The target is a DUF433 domain-containing protein from Cyanophyceae, possibly a single domain of it: MSRTQVSTEHISINPEIRFGKPCITGTRIAVIDIVNCYLNLSESLEDIAKDYNLSLASVHAAMAYYYDHREELEIRRAEGEAFAQDFAKNNPSLLQEKLRNLKGE

The starting design is a 78-residue minibinder with three helices: MSEKLTAEEILEELLEVVEKALEQYPEDDEKVWDVIDYFLKQVEEELPDVFKEFYKYVARFSNMPAYEVVEEIKELLQ

This is the structural model for those sequences.
Amino acid sequence: MSRTQVSTEHISINPEIRFGKPCITGTRIAVIDIVNCYLNLSESLEDIAKDYNLSLASVHAAMAYYYDHREELEIRRAEGEAFAQDFAKNNPSLLQEKLRNLKGE
Amino acid sequence: MSEKLTAEEILEELLEVVEKALEQYPEDDEKVWDVIDYFLKQVEEELPDVFKEFYKYVARFSNMPAYEVVEEIKELLQ
């Protein structure tokens, strides 16, 4: 007896794209990018799909993937952030100075 | 009385940051994108109203390698 396999290829991992970050299939848009829009920016999934030119199914799949792999994805994001913070420290920009001035600290 | 950064000013700063990152990591697109993501996070956290206006560019950039983001910003600033 053979099982019918249901395609779930909304999310792909390709080492040549975003260094293997999980992305929406056929794009460079990472799962964590969608998650940020939904959880941090409070964008509706419909608006995210429209703005990113993605199917609503793919956007929902990104959220499902995130909840199934949350710890791994947050660790990878934190590693990238640590690198970028160090880069910013060694390569100062006017934005960083302007943001520091706006905080008044 | 206006301490607001404009979307154009943010694009100019992003261009400079991405070009610096590409100069130092020309073959590591993900490191350059880590830098871009951090820049955008700072704008989002510190300037949320401006970020909402800027967000349509962010969505478009997200599907590009970093060198294409540079070219796109240059076209937007013309």
């Amino acid at each position: 007896m053979s099982r019918t396999q249901v395609s779930t290829e909304h999310i792909s991992i390709n080492p040549e794209i975003r260094f293997g970050k999980p992305c929406i299939t056929g794009t460079r848009i990472a799962v964590i990018d969608i998650v940020n829009c939904y959880l941090n920016l409070s964008e509706s999934l419909e608006d995210i799909a429209k703005d990113y030119n993605l199917s609503l199914a793919s956007v929902h799949a990104a959220m499902a993937y995130y909840y199934d792999h949350r710890e791994e994805l947050e660790i990878r994001r934190a590693e990238g952030e640590a690198f970028a913070q160090d880069f910013a420290k060694n390569n100062p920009s006017l934005l960083q100075e302007k943001l520091r001035n706006l905080k008044g600290e | 009385m206006s301490e607001k950064l404009t979307a154009e000013e943010i694009l100019e700063e992003l261009l400079e940051v991405v070009e610096k990152a590409l100069e130092q990591y020309p073959e590591d697109d993900e490191k350059v994108w880590d830098v871009i993501d951090y820049f955008l996070k700072q704008v989002e956290e510190e300037l949320p109203d401006v970020f909402k206006e800027f967000y349509k560019y962010v969505a478009r950039f997200s599907n590009m390698p970093a060198y294409e983001v540079v070219e796109e910003i240059k076209e937007l600033l013309q």

The target's site includes a loop bearing Arg18, Phe19 and Lys21, a region around Arg28, Asp33, Leu41 and Tyr52, and a largely helical stretch from Arg76 to Lys103. All structures here are computed, as is every judgment that an edit strengthens, weakens or preserves binding. Each variant is made from the running best and compared with it.

Is E27P harmful or helpful to the complex?

Prediction: Harmful. Neither glutamate nor proline makes a steady target contact from this binder loop. Nearby, the binder's Glu30 loses its salt bridge and packing with the target's Arg18, which binder Trp33 now touches. Proline restricts the backbone, so it may shift the start of helix 2. The edit is dropped.

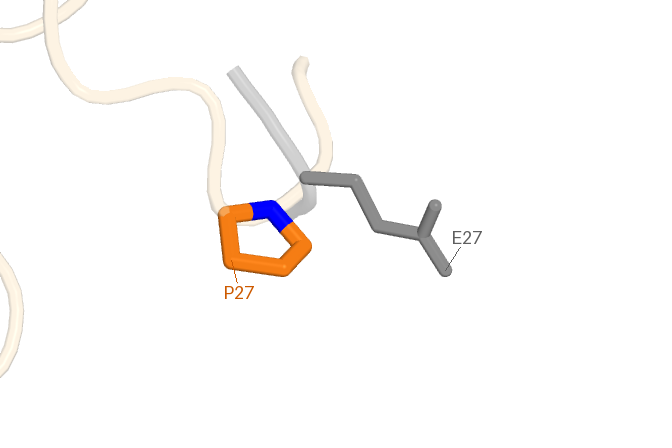
E27P, with no target residue near enough to draw; close-ups show old side chains in gray, new ones in orange and target residues in blue. The close-ups each come from a single predicted structure, whose polar contacts are dashed; some don't hold up in repeat predictions, and the text doesn't count them.

If I introduce E13F/E30W/E44R/S62D, does binding go down?

Prediction: Yes, sharply, and the edits are discarded. In binder helix 1, Phe13 keeps the target's Leu94 and Leu95 and adds Lys98, while Arg44 in helix 2 still meets target Leu41. But Trp30 gives up glutamate's salt bridges to target Arg18 and Lys21, holding only Phe19, and Asp62 in helix 3 leaves target Tyr52. The lost charge pairs are a plausible cause, though no edit is isolated.

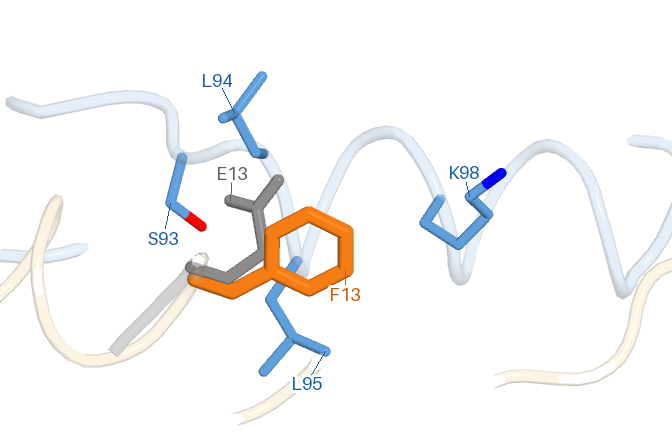
E13F beside the target's Ser93, Leu94, Leu95 and Lys98.

Can you tell me whether E13T/K20L/A59N affects binding?

Prediction: It seems to: binding weakens greatly, so the starting design stays. The binder's short Thr13 touches target Lys98 but leaves Leu94 and Leu95. Leu20 trades a hydrogen bond to the target's Pro92 backbone for packing on Phe87, Asn91 and Leu94. In helix 3, Asn59 keeps target Asp51 but loses Tyr52. Giving up these nonpolar contacts at 13 and 59 may outweigh the new ones at 20.

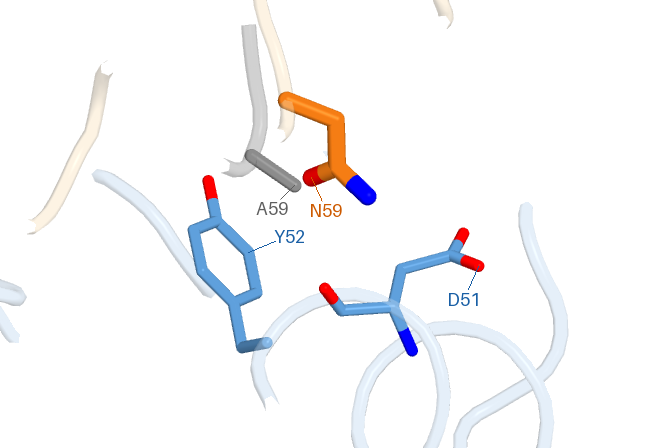
A59N beside the target's Asp51 and Tyr52.

Does E44Y/A59V/P65T impair binding?

Prediction: No, it improves binding, and this becomes the running best. The binder's Tyr44 still rests on target Leu41 and adds a hydrogen bond to the Asn40 backbone. Val59 meets target Asp51 and Tyr52 as alanine did, with more nonpolar surface, although binder Tyr55 loosens from both. Thr65, in a loop, keeps proline's contact with target Arg28. The hydrogen bond and fuller packing could each contribute.

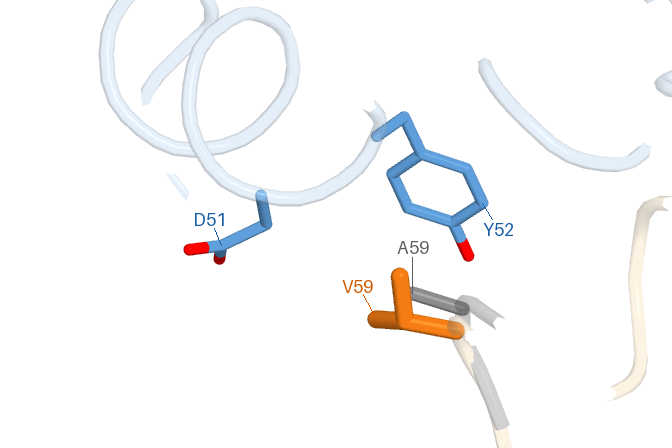
A59V with target residues Asp51 and Tyr52.

What is your verdict on V17A/Y25I/D28G/E46R: a help, a hindrance, or neither?

Prediction: A hindrance, so it is set aside. The binder's Ala17 loses valine's faint touch on target Phe87 and Ser93, and Gly28 loses target Phe19. Ile25 keeps tyrosine's partners, target Phe83 and Phe87. Arg46, in helix 2, turns a salt bridge with target Lys103 into a meeting of positive charges. Repulsion and thinner packing are both possible causes.

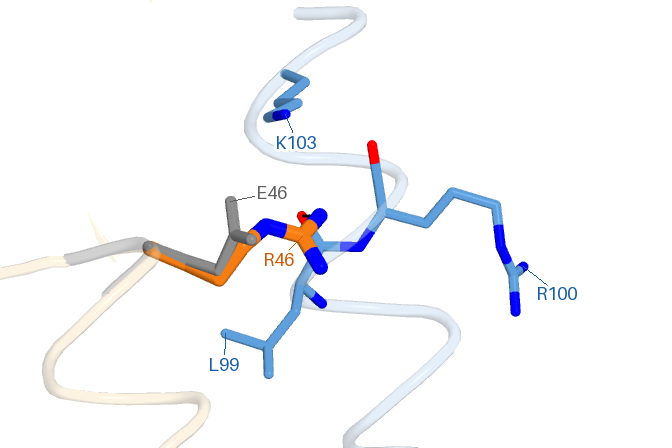
E46R near the target's Leu99, Arg100 and Lys103.

Does Q24F help or harm the complex?

Prediction: Neither; it is roughly neutral and is not kept. In binder helix 1, glutamine's hydrogen bond to target Asn91 gives way to a ring lying against Phe87 and Asn91, while binder Val35 loses target Phe83. The gains and losses seem to cancel.

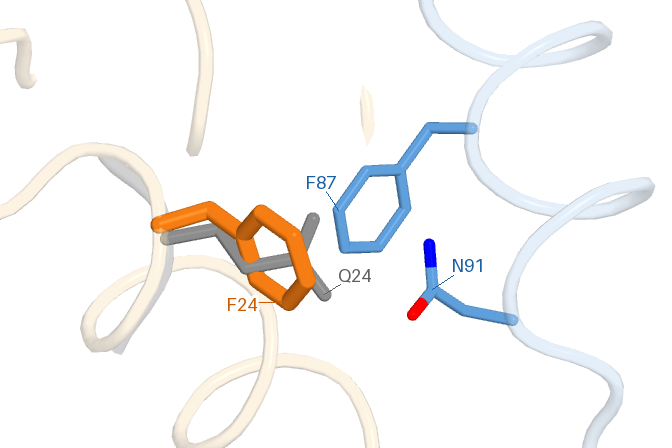
Q24F beside the target's Phe87 and Asn91.

So if I introduce D28N, does binding drop?

Prediction: No, it holds steady, and the running best stays. Aspartate and asparagine are similar in shape, and both lean on the target's Phe19 from this binder loop. The charge here appears unimportant.

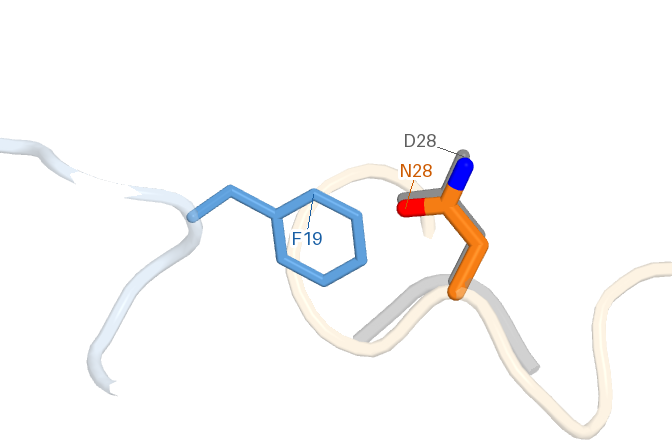
D28N next to the target's Phe19.

Does E3L/K20R/E27R/Q42R affect how the binder holds the target?

Prediction: It doesn't appear to, and none of it is carried forward. Near the binder's N-terminus, Leu3 firms up a marginal contact with target Leu102. Arg20 keeps target Asn91 and swaps Phe87 for a hydrogen bond to the Pro92 backbone. Arg27 has no steady partner, and Arg42 only grazes target Gln96 and Leu99. These look like minor exchanges at the rim.

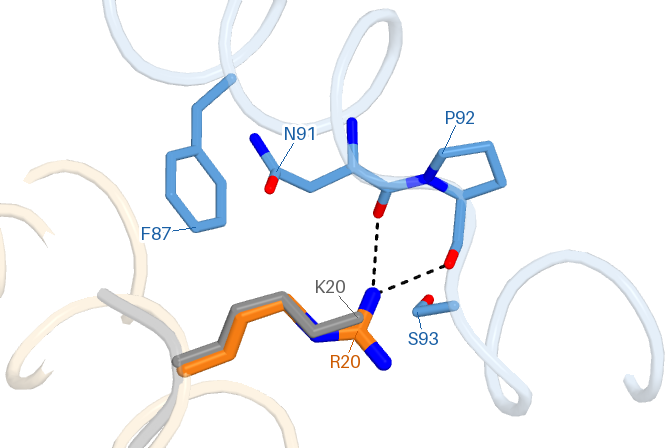
K20R with the target's Phe87, Asn91, Pro92 and Ser93.

Does E3L alone impair binding?

Prediction: No; binding is left intact, and the running best is unchanged. The binder's Leu3 again settles against target Leu102, which glutamate hardly reached. Two leucines suit each other, but a contact so near a chain end may be too mobile to matter.

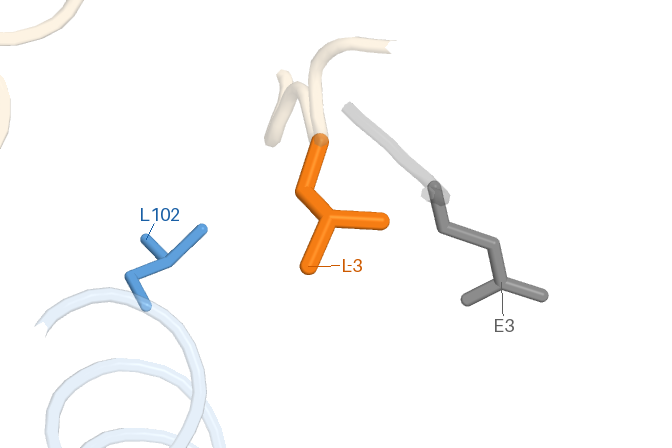
E3L by the target's Leu102, with the old binder laid onto the new pose.

Could you give me your verdict on S62K?

Prediction: A help, and it joins the running best. Serine in binder helix 3 only brushed the target's Arg28, Ile29 and Tyr52. Lysine lies against Tyr52 and Asp33 and forms a salt bridge with the latter. Its length and positive tip probably explain the gain, which comes even though binder Tyr55 loses target Leu41 and binder Asn63 loses target Thr27.

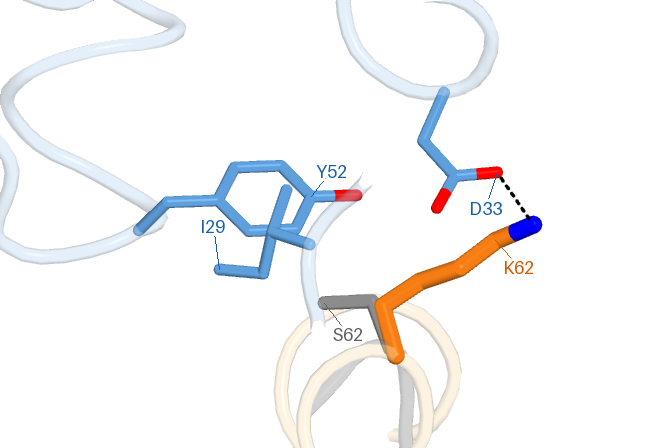
S62K among the target's Ile29, Asp33 and Tyr52.

Is D28L harmful or helpful?

Prediction: Neither, so it is not adopted. The binder's Leu28 loses the contact with target Phe19, while binder Asp34 gains a salt bridge to target Lys21. Position 28 seems tolerant, and a hydrophobic side chain does not necessarily find the nearby ring.

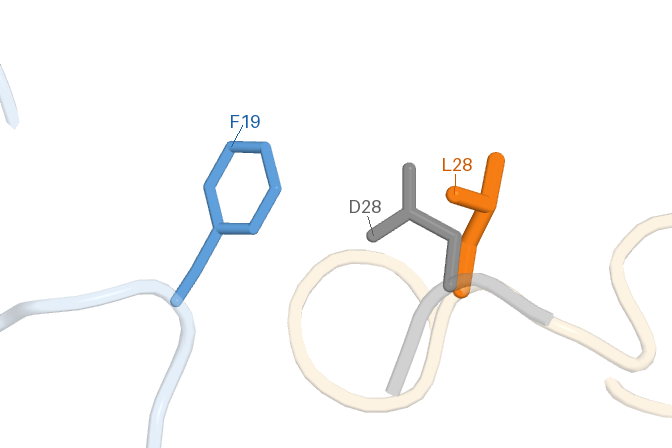
D28L near the target's Phe19.

If I introduce E30R, does binding go down?

Prediction: Yes, it drops, and glutamate stays. Early in binder helix 2, Glu30 packs against target Arg18, Phe19 and Lys21 and pairs with the charges of Arg18 and Lys21. Arginine keeps only Phe19 and brings its positive charge close to target Arg76; binder Asp28 also loses Phe19. This lone edit suggests that the basic patch needs an acidic partner.

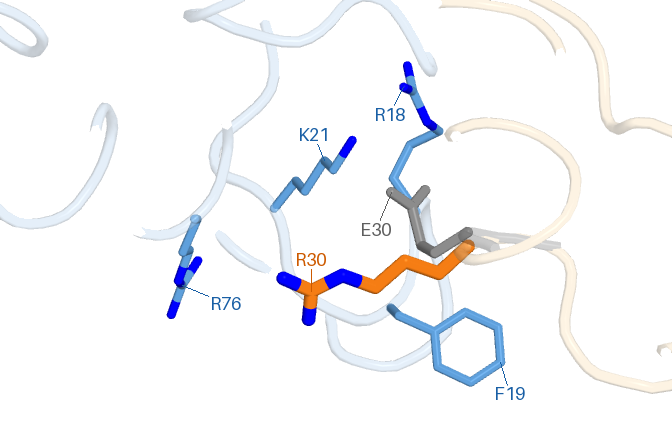
E30R facing the target's Arg18, Phe19, Lys21 and Arg76.

Can you tell me whether E46Y changes binding?

Prediction: It doesn't appear to, and the edit is left behind. The binder's Tyr46 still touches target Leu99 but has no salt bridge to Lys103. That pair seems dispensable, so any harm from the earlier Arg46 would more likely reflect repulsion than the missing bridge.

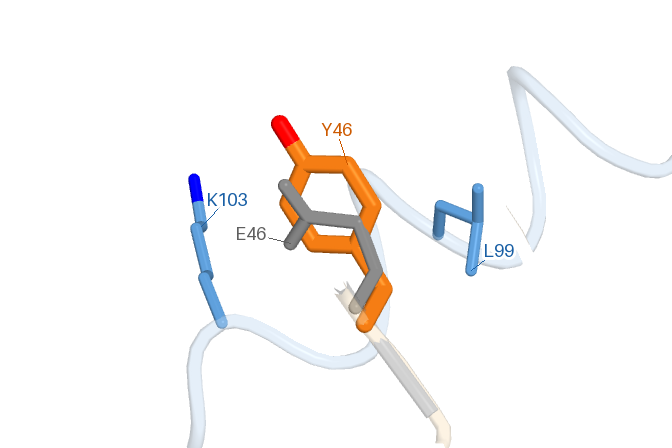
E46Y beside the target's Leu99 and Lys103.

Does E3Q/D29E/F39Q impair binding?

Prediction: No; binding is about the same, and the running best stands. The binder's Gln3 loses a salt bridge that Glu3 makes with target Lys98 in the current model. In helix 2, Glu29 preserves aspartate's bridge to target Arg28, and Gln39 keeps phenylalanine's contact with target Leu95 while hydrogen bonding to Gln96. That bond may make up for the lost ring.

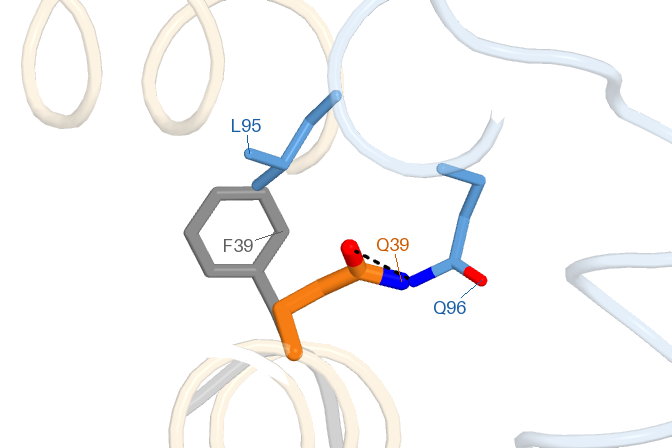
F39Q with the target's Leu95 and Gln96.

Is Q24H/K31I/Y38N/Y44L a help, a hindrance, or neither?

Prediction: A hindrance, and it is discarded. The binder's Tyr38 spanned target Glu81, Ala84, Gln85 and Ala88, whereas Asn38 reaches only Ala84. His24 touches target Phe87 but loses the hydrogen bond to Asn91, and Leu44 keeps target Leu41 but loses the bond to the Asn40 backbone. Ile31 meets target Phe83 as lysine did. Removing the broad ring at 38 is a likely contributor, though it is not tested alone.

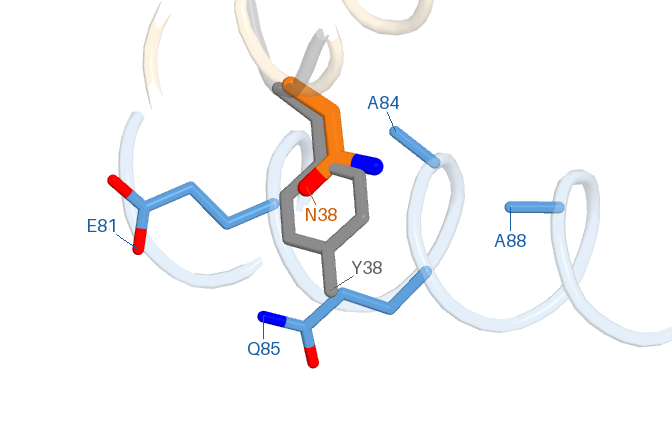
Y38N opposite the target's Glu81, Ala84, Gln85 and Ala88.

Is E13F/V35I/Q42V/F54M harmful or helpful to the complex?

Prediction: Helpful, and all these edits enter the running best. The binder's Phe13 gives up hydrogen bonds to the backbone of target Leu94 and Leu95 but packs against both and against Lys98, while binder Glu16 takes over the bond to Leu94. Ile35, in helix 2, adds target Ala84 to Phe83 and Phe87. Val42 only skims target Leu95 and Leu99, and position 54 has no steady contact before or after. Fuller hydrophobic packing is the likeliest explanation. E13F also appeared in a much weaker variant, which now hints that its companions there were responsible.

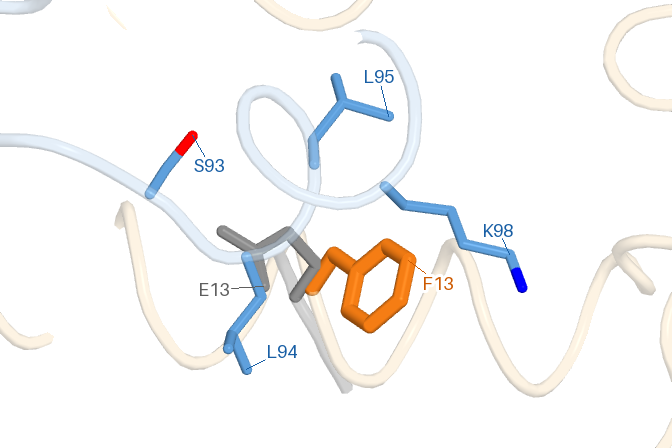
E13F with target residues Ser93, Leu94, Leu95 and Lys98.

So if I introduce L5W/E30L/N63E/T65D, does binding fall?

Prediction: Yes, steeply, so the edits are dropped. The binder's Leu30 still touches target Phe19 and Lys21 but loses the salt bridges to Arg18, Lys21 and Arg76. Asp65 slips almost clear of target Arg28, despite their opposite charges. Trp5 keeps target Lys98, and Glu63 keeps target Ile29 and the hydrogen bond to the Arg28 backbone, adding Thr27. Given the other replacements of Glu30, that position is the leading suspect.

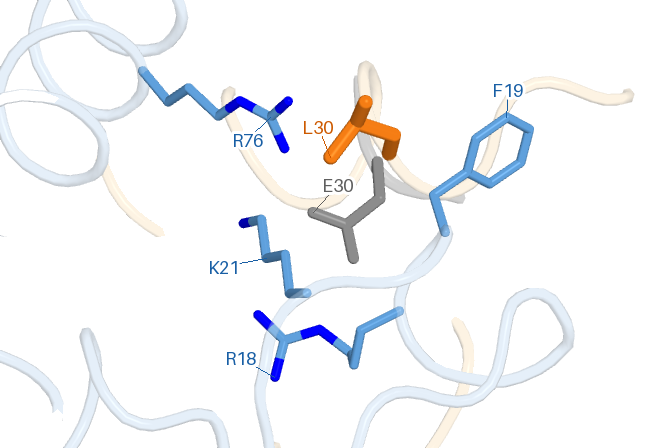
E30L facing the target's Arg18, Phe19, Lys21 and Arg76.

Can you tell me whether V17Y/V43L/Y55I affects binding?

Prediction: It seems to: binding weakens greatly, and the running best stays. Each new binder residue makes firmer contact than the old one: Tyr17 with target Phe87 and Ser93, Leu43 with Leu95, and Ile55 with Asp51. Elsewhere, binder Glu16 loses its bond to target Leu94, and binder Asn63 and Thr65 lose packing on target Ile29 and Arg28. The contacts do not clearly explain so large a fall; the changed side chains may disturb how the helices sit.

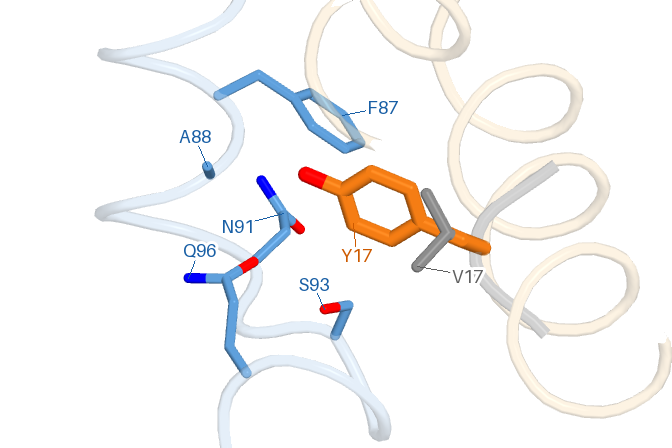
V17Y among the target's Phe87, Ala88, Asn91, Ser93 and Gln96.

Does S2I impair binding?

Prediction: No; binding is left intact, and the edit is not kept. Neither residue steadily touches the target from the binder's N-terminal loop. Binder Tyr55 gains a hydrogen bond to target Glu43, with no evident benefit.

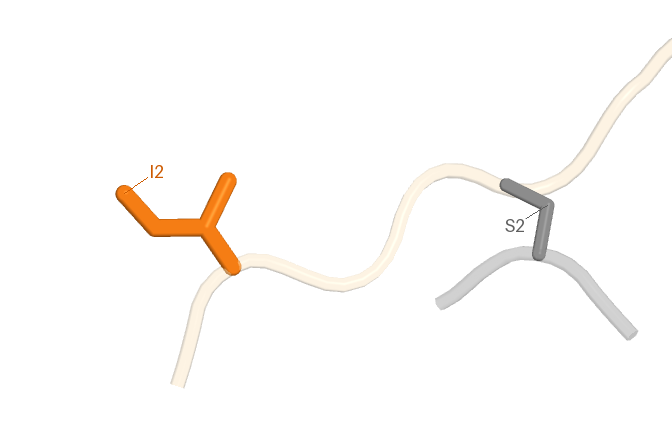
S2I, with the old binder laid onto the new pose and no target residue near enough to draw.

The best design overall carries E13F/V35I/Q42V/E44Y/F54M/A59V/S62K/P65T. It is predicted to bind far better than the start, and its interface is modelled with confidence.

Its sequence is: MSEKLTAEEILEFLLEVVEKALEQYPEDDEKVWDIIDYFLKVVYEELPDVFKEMYKYVVRFKNMTAYEVVEEIKELLQ

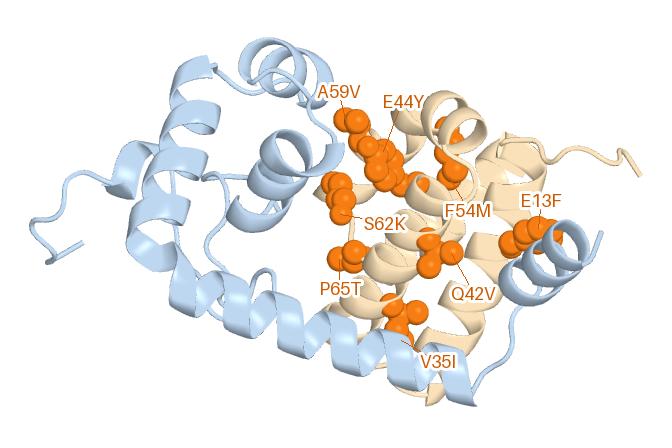
The whole final complex, with the target in pale blue, the binder in pale orange and side chains that differ from the start as orange spheres.

What does this target want from a binder? The predictions most clearly favor two charges, each supported by a single edit. Glutamate at binder position 30 faces the target's Arg18, Lys21 and Arg76, and lysine at 62 reaches past target Tyr52 to Asp33. An acid at 29 also pairs with target Arg28.

The predictions also favor broad nonpolar packing, although that evidence comes from grouped edits. Binder Phe13 covers target Leu94 and Leu95, Ile35 and Tyr25 meet target Phe83 and Phe87, and Tyr38 lies along the target helix from Ala84 to Ala88. Binder Tyr44 suits target Leu41, and a compact Val59 suits target Asp51 and Tyr52. Binder positions 2, 3, 24 and 28 accept some substitutions without predicted gain.

The predictions disfavor replacing the binder's Glu30 or putting proline at 27. Less certainly, they warn against an acid at 62, a positive charge at 46, small polar residues at 13, 38 or 59, and the combination of bulkier residues at 17 and 43 with isoleucine at 55.